# Shaping a minibinder against IRC4

The surface that this binder covers on IRC4, a protein from the Terrabacteria group, is made of helices and neighbouring loops, with aromatic side chains among polar and charged ones. The binder is a 74-residue minibinder. All structures and binding changes here are a computer's predictions, not observations.

Target sequence: MQEYASKEAFITEIKKRANLFIKEYEDIAEKDKDVRFDEAERTPFENLAYQLGWLALIQEWERTEREGQTVEMPAPGIKWNQLGPLHEQFYADCQGKSLEEMSMLFSNAIEMTCQWIASLDDNQLFKSGGRKWAQSTSSNWPVWKWVHINSVAPFKSFRTKVRKWKKLRAAQ

Starting binder: MRRVTLEDVLSRAPKISEEVAEKFIRVQKKLDPDFSFLDLLSALSSASEKKGLFTGQEVLLLVKFLFVFKSDEE

Folding the sequences together gives this model.
Amino acid sequence: MQEYASKEAFITEIKKRANLFIKEYEDIAEKDKDVRFDEAERTPFENLAYQLGWLALIQEWERTEREGQTVEMPAPGIKWNQLGPLHEQFYADCQGKSLEEMSMLFSNAIEMTCQWIASLDDNQLFKSGGRKWAQSTSSNWPVWKWVHINSVAPFKSFRTKVRKWKKLRAAQ
Amino acid sequence: MRRVTLEDVLSRAPKISEEVAEKFIRVQKKLDPDFSFLDLLSALSSASEKKGLFTGQEVLLLVKFLFVFKSDEE
Repeated sequence: MQEYASKEAFITEIKKRANLFIKEYEDIAEKDKDVRFDEAERTPFENLAYQLGWLALIQEWERTEREGQTVEMPAPGIKWNQLGPLHEQFYADCQGKSLEEMSMLFSNAIEMTCQWIASLDDNQLFKSGGRKWAQSTSSNWPVWKWVHINSVAPFKSFRTKVRKWKKLRAAQ
Repeated sequence: MRRVTLEDVLSRAPKISEEVAEKFIRVQKKLDPDFSFLDLLSALSSASEKKGLFTGQEVLLLVKFLFVFKSDEE
């Protein structure tokens, strides 16, 4: 596992991977956003909506707890073995948006996420117990690990899937 | 993320049968080499919901193990 030397290093890595991911969208035509190849799993639209959905959920967990309410993880009425319905909700939330609009929303979501992380002190970010929602499973993850799993890791793996999609599209 | 081995499951999650662990390893094997933790959870959810591979309880046990595995091995 990658451990970050500081909050600044973590934010830098988030921004780096987010930029690499979204840069892959610069040459994807809007007319192709819903083209599916089984080997790439998700369409360009779905891939980006997935990222937006998880970024929004992290912010919702934080907001809910800040308002004094108990967070249901990963989402209200949804358990960790029910991610299919959750992903369908992410896609539905983005219906009608262009890839360009979604790319702008993604960049804004990354900036908001990094500002939120910057607002946490080191104990809140790196030690277990910084947030009650972060301890919602038996593993007692610190906040940084939830952010890493929901943002840093998917940006890399989904970038690979977008690049695979583009290779398949070019071969048609 | 780092691939889970059969030994990882059997040594750390005794409630998970060898048959279930082997099915899980096969599901993981279909993922791209640089899969994320959430990719793995999604694959398990899909395998359970598409029927025939796992009961809901088996998936919940695997998910619980995976959260612990990810906490300890990364």

Every swap is made in the binder, and each mutant is compared with the current lead, the best design up to that point.

## Helix 4 and the acidic side chains

Problem. Claim: Val68Lys, in helix 4, is predicted to bind better than the starting design. Agree or disagree?

Solution. Disagree; it is about equal and is not kept. Val68 only grazes target Ser138 and Ser139, and lysine finds no lasting partner, so there seems little at stake. Binder Leu60 also loses contact with target Asn81.

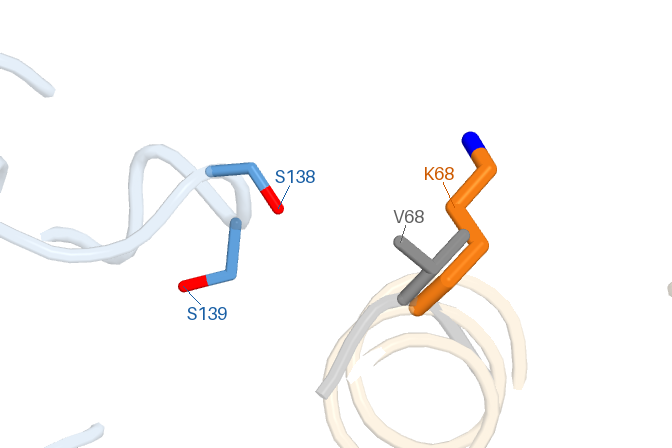
Val68Lys beside target Ser138 and Ser139, with the old side chain gray, the new one orange and the target's residues blue. These views use one predicted model apiece and draw its polar contacts as dashes; the discussion ignores those that don't recur across predictions.

Problem. Would Phe67Thr, also in helix 4, be preferred over the current lead?

Solution. No, the lead is predicted to bind better and stays. Phe67 rests against target Trp80, Thr137, Trp141 and Trp146. The mutant cannot be placed reliably on the target, but a small, polar threonine probably fills this aromatic cluster poorly.

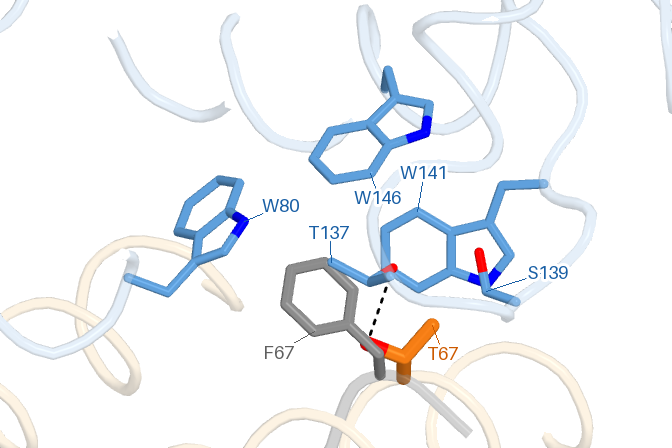
Phe67Thr among target Trp80, Thr137, Trp141 and Trp146.

Problem. What is the predicted outcome of Asp39Glu + Glu74Asp, in helix 3 and at the binder's tail?

Solution. An improvement, and both swaps are carried forward. The longer Glu39 keeps aspartate's hydrogen bond to target Ser157 and salt bridge to Lys161, and also reaches Phe158. Glu74 hardly meets target Met1, whereas Asp74 lies against Trp144 and pairs with the positive Lys145. Binder Asp34 gains contact with target Ser157 too. Since the swaps arrive together, neither can take the credit alone.

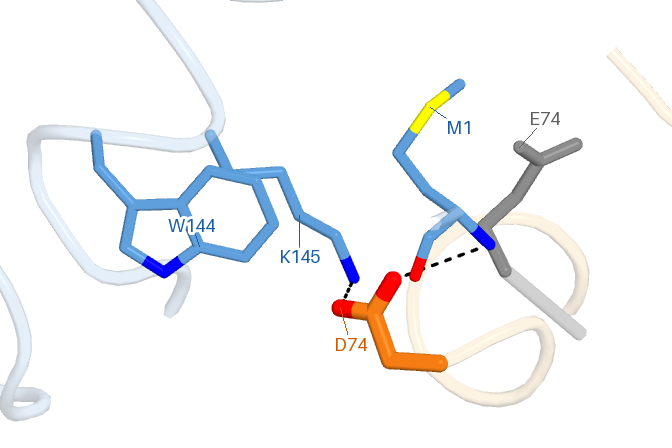
Glu74Asp with target Met1, Trp144 and Lys145.

## Along helix 4

Problem. Does Val59Leu leave predicted binding intact?

Solution. No, it impairs binding and is dropped. Both side chains lean on target Asn81, and binder Val63 and Lys70 even gain contacts, so the contacts do not explain the loss. Extra nonpolar bulk may suit the polar asparagine poorly.

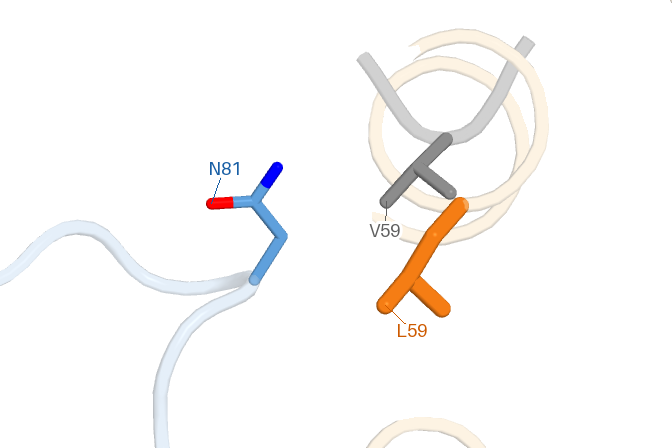
Val59Leu beside target Asn81.

Problem. Does Phe67Ile strengthen predicted binding?

Solution. No, binding gets far weaker, and Phe67 stays. The mutant has no dependable pose. Isoleucine is hydrophobic but, like threonine, branched and ringless, which suggests that target Trp80, Trp141 and Trp146 need a broad, flat partner.

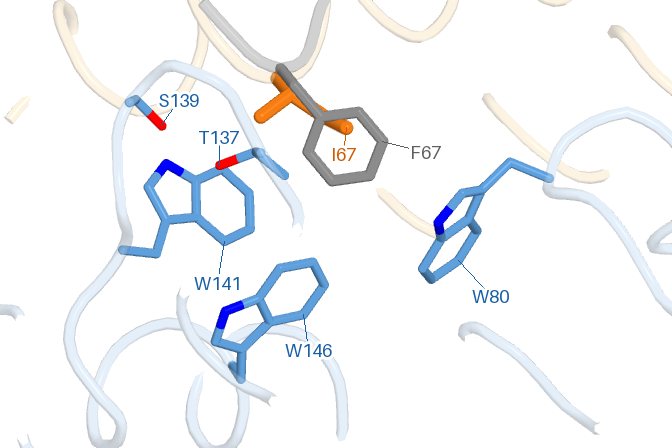
Phe67Ile among target Trp80, Thr137, Trp141 and Trp146.

Problem. Could Ser71Gly weaken the predicted interaction?

Solution. Unlikely; it should strengthen it, and this mutant becomes the current lead. Serine and glycine both hydrogen-bond to target Lys145 through the backbone, which needs no side chain. Meanwhile, the backbone hydrogen bond of binder Phe67 moves from target Ser139 to Trp141. Glycine may let the end of the helix settle more comfortably.

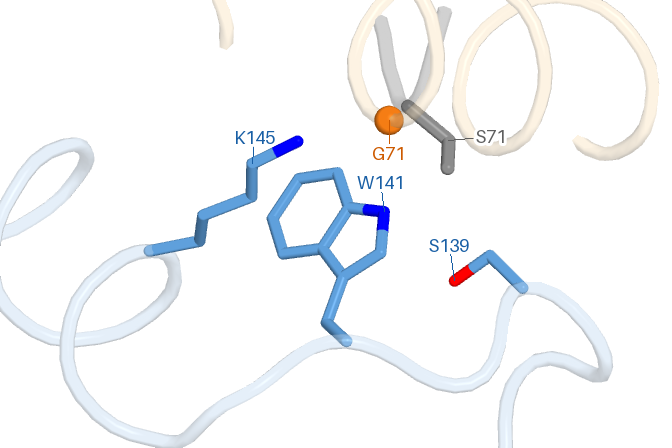
Ser71Gly with target Ser139, Trp141 and Lys145.

Problem. Claim: Val59Ser is predicted to bind better than the current lead. Agree or disagree?

Solution. Agree, and it takes over as lead. Where valine simply touches target Asn81, serine hydrogen-bonds to it, and binder Val63 now meets Asn81 as well. A small hydroxyl appears to suit the amide better than valine or leucine does.

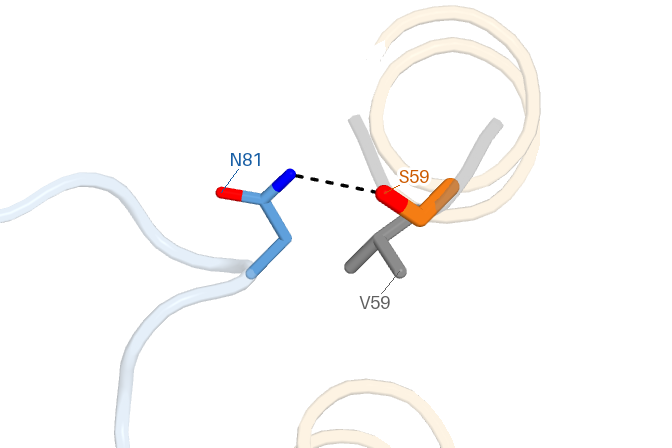
Val59Ser beside target Asn81.

Problem. Would Ser59His be preferred over the current lead?

Solution. No, the lead is predicted to bind far better, so serine stays. Histidine presses on target Asn81 without the hydrogen bond. Binder Ser45 loses its contact with that residue and its hydrogen bond to the target's Gln82 backbone, although binder Leu41 gains contact with target Leu83. Polarity alone seems insufficient; the side chain probably must also be small.

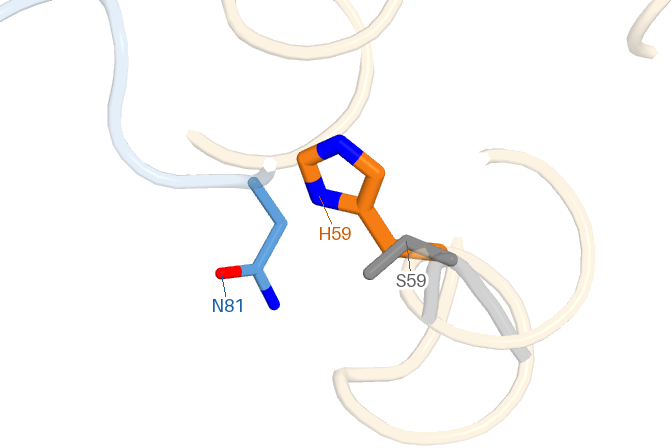
Ser59His beside target Asn81.

Problem. What is the predicted outcome of Gly71Lys?

Solution. A reduction, so glycine remains. Lysine touches target Ser139 and Trp141 and hydrogen-bonds to the Ser139 backbone. However, the bond to target Lys145 disappears, and binder Asp74 leaves target Trp144. With glycine ahead of both serine and lysine, a side chain here may simply get in the way.

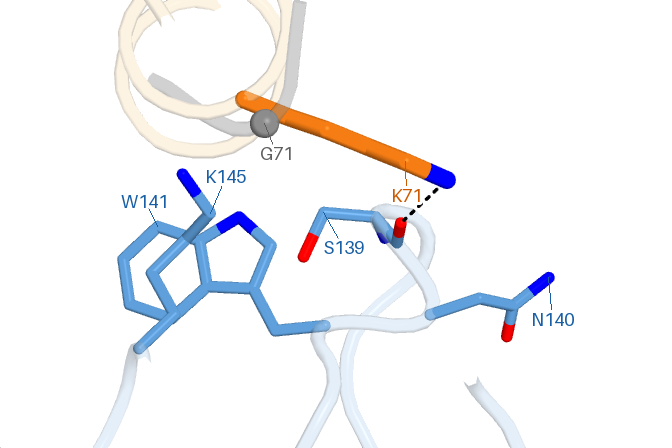
Gly71Lys with target Ser139, Trp141 and Lys145.

## Helix 3 and the loop before it

Problem. Does Ser45Gly, in helix 3, leave predicted binding intact?

Solution. Yes, essentially untouched, and the lead is unchanged. Ser45 hydrogen-bonds to the backbone of target Asn81, Gln82 and Leu83, while glycine only brushes Asn81. Binder Ser42 gains contact with target Leu83, and binder Asp74 loses target Trp144. The contacts do not explain why giving up those hydrogen bonds costs so little.

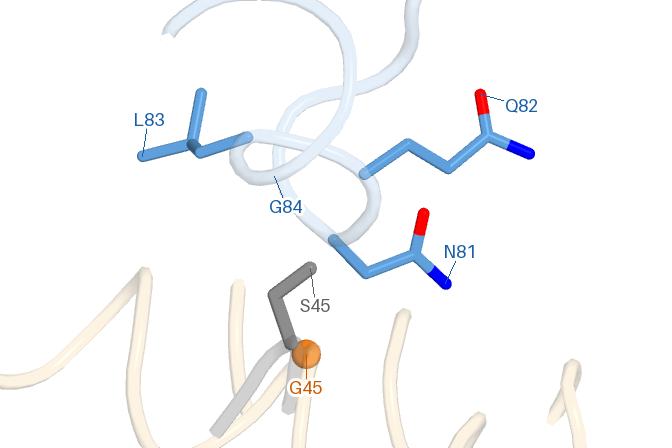
Ser45Gly beside target Asn81, Gln82 and Leu83.

Problem. Does Asp34Glu, in the loop before helix 3, strengthen predicted binding?

Solution. No, binding gets far weaker, and the swap is discarded. Asp34 touches target Ser157 and hydrogen-bonds to Thr160; the mutant's position on the target is uncertain. The charge is unchanged, so glutamate's extra length may be the trouble.

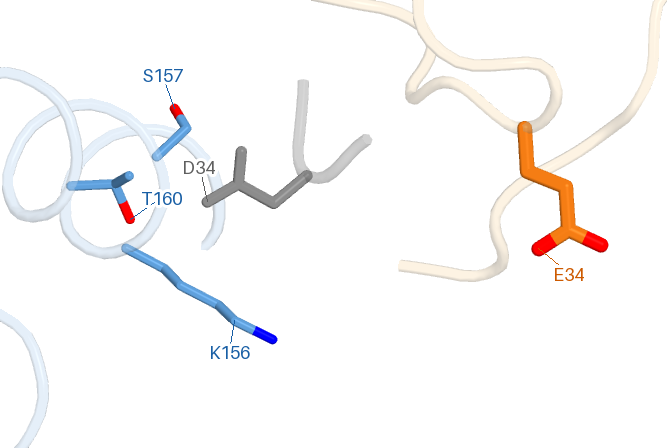
Asp34Glu, laid onto the earlier design's pose, near target Lys156, Ser157 and Thr160.

Problem. Could Ser45Glu + Phe67Arg, spanning helices 3 and 4, weaken the predicted interaction?

Solution. Yes, it likely weakens it greatly, and neither swap is kept. No trustworthy pose emerges. Glutamate cannot donate hydrogen bonds to the target's backbone as Ser45 can, and arginine brings charge to the tryptophan cluster that Phe67 occupies. The earlier losses at position 67 make arginine a suspect, but this mutant cannot separate the two effects.

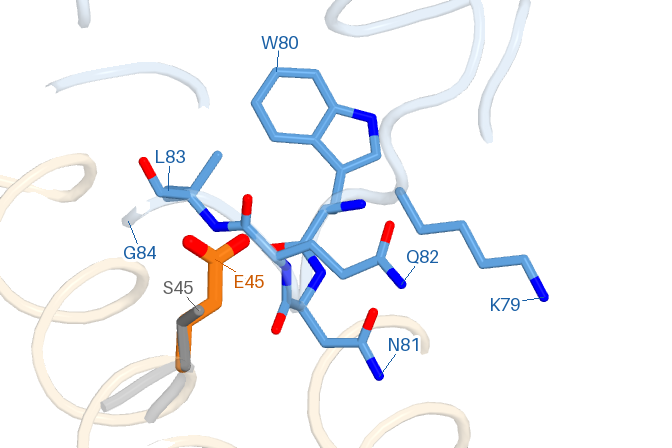
Ser45Glu, laid onto the earlier design's pose, near target Trp80, Asn81, Gln82 and Leu83.

Problem. Claim: Ser42Pro, in helix 3, is predicted to bind better than the current lead. Agree or disagree?

Solution. Disagree; it binds worse and is set aside. Proline sits against target Leu83 and His87, which serine scarcely reaches, and binder Ser36 and Leu38 gain hydrogen bonds. Yet binder Glu39 loses its salt bridge to target Lys161, and binder Asp34 and Ser36 leave target Ser157 and Pro154, respectively. Proline lacks a backbone NH and may distort the helix.

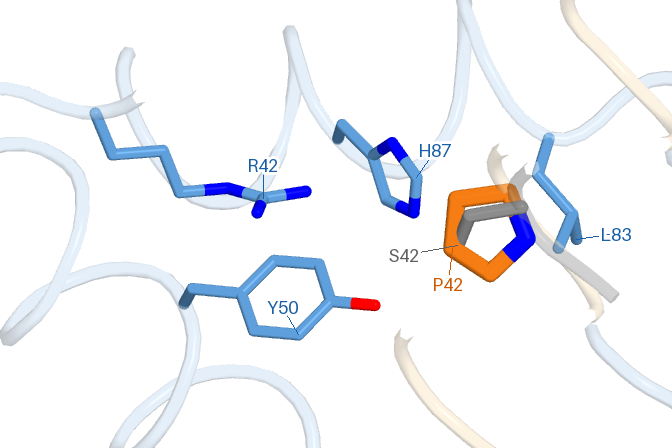
Ser42Pro with target Tyr50, Leu83 and His87.

Problem. Would Ser36Asp, just before helix 3, be preferred over the current lead?

Solution. Yes, it is predicted to bind better and becomes the lead. Aspartate keeps serine's contacts with target Ala153 and Pro154 and adds a hydrogen bond to Ser157, which binder Asp34 no longer touches. A carboxylate is a good acceptor for that hydroxyl, which plausibly explains the gain.

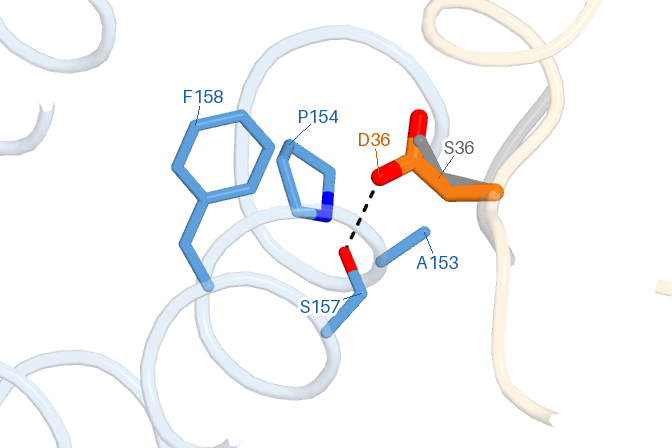
Ser36Asp with target Ala153, Pro154 and Ser157.

## Helix 4 beside target Trp80 and Asn81

Problem. What is the predicted outcome of Val63Phe?

Solution. A reduction, so valine stays. Both residues contact target Trp80 and Asn81. With the ring present, binder Ser59 loses its hydrogen bond to Asn81, and binder Ser45 loses its hold on the Trp80 backbone and on Leu83. Binder Lys70 gains contact with target Ile149, but the added bulk probably crowds the polar contacts nearby.

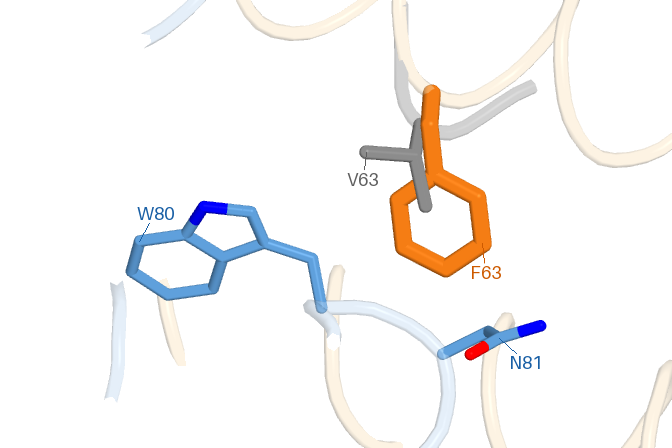
Val63Phe beside target Trp80 and Asn81.

## The whole interface

The best design carries Ser36Asp + Asp39Glu + Val59Ser + Ser71Gly + Glu74Asp. It is predicted to bind far better than the start, with a confidently modelled interface.

Final binder: MRRVTLEDVLSRAPKISEEVAEKFIRVQKKLDPDFDFLELLSALSSASEKKGLFTGQESLLLVKFLFVFKGDED

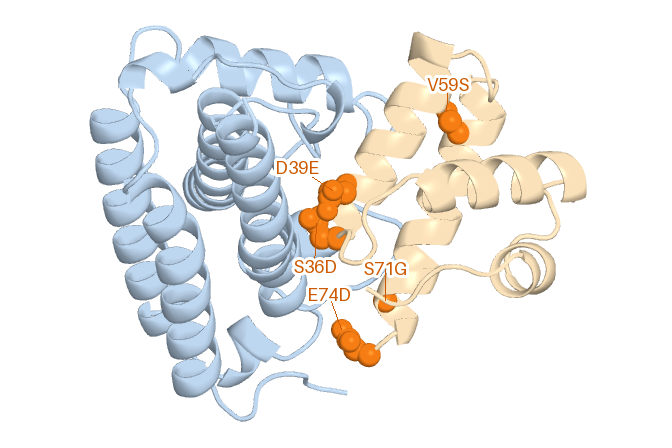
The final complex, with the target pale blue, the binder pale orange and the side chains that differ from the start as orange spheres.

The predictions favor a hydrophobic core built around binder Phe67, whose ring sits among target Trp80, Trp141 and Trp146. Binder Phe37, Leu38 and Leu41, never varied, extend this core across target Trp54, Trp80, Trp141 and Ile149.

Beside target Asn81, they favor a small hydrogen-bonding serine at binder position 59 and a compact valine at 63. Facing target Ser157, Thr160 and Lys161, they favor the binder's acidic Asp34, Asp36 and Glu39. Near target Lys145, they favor binder Gly71 and Asp74, though Asp74 and Glu39 are only tested together. Binder position 45 tolerates glycine, and 68 tolerates lysine.

The swaps to avoid, by these predictions, are those that remove the ring at 67, add bulk at 59, 63 or 71, lengthen Asp34, or put proline at 42.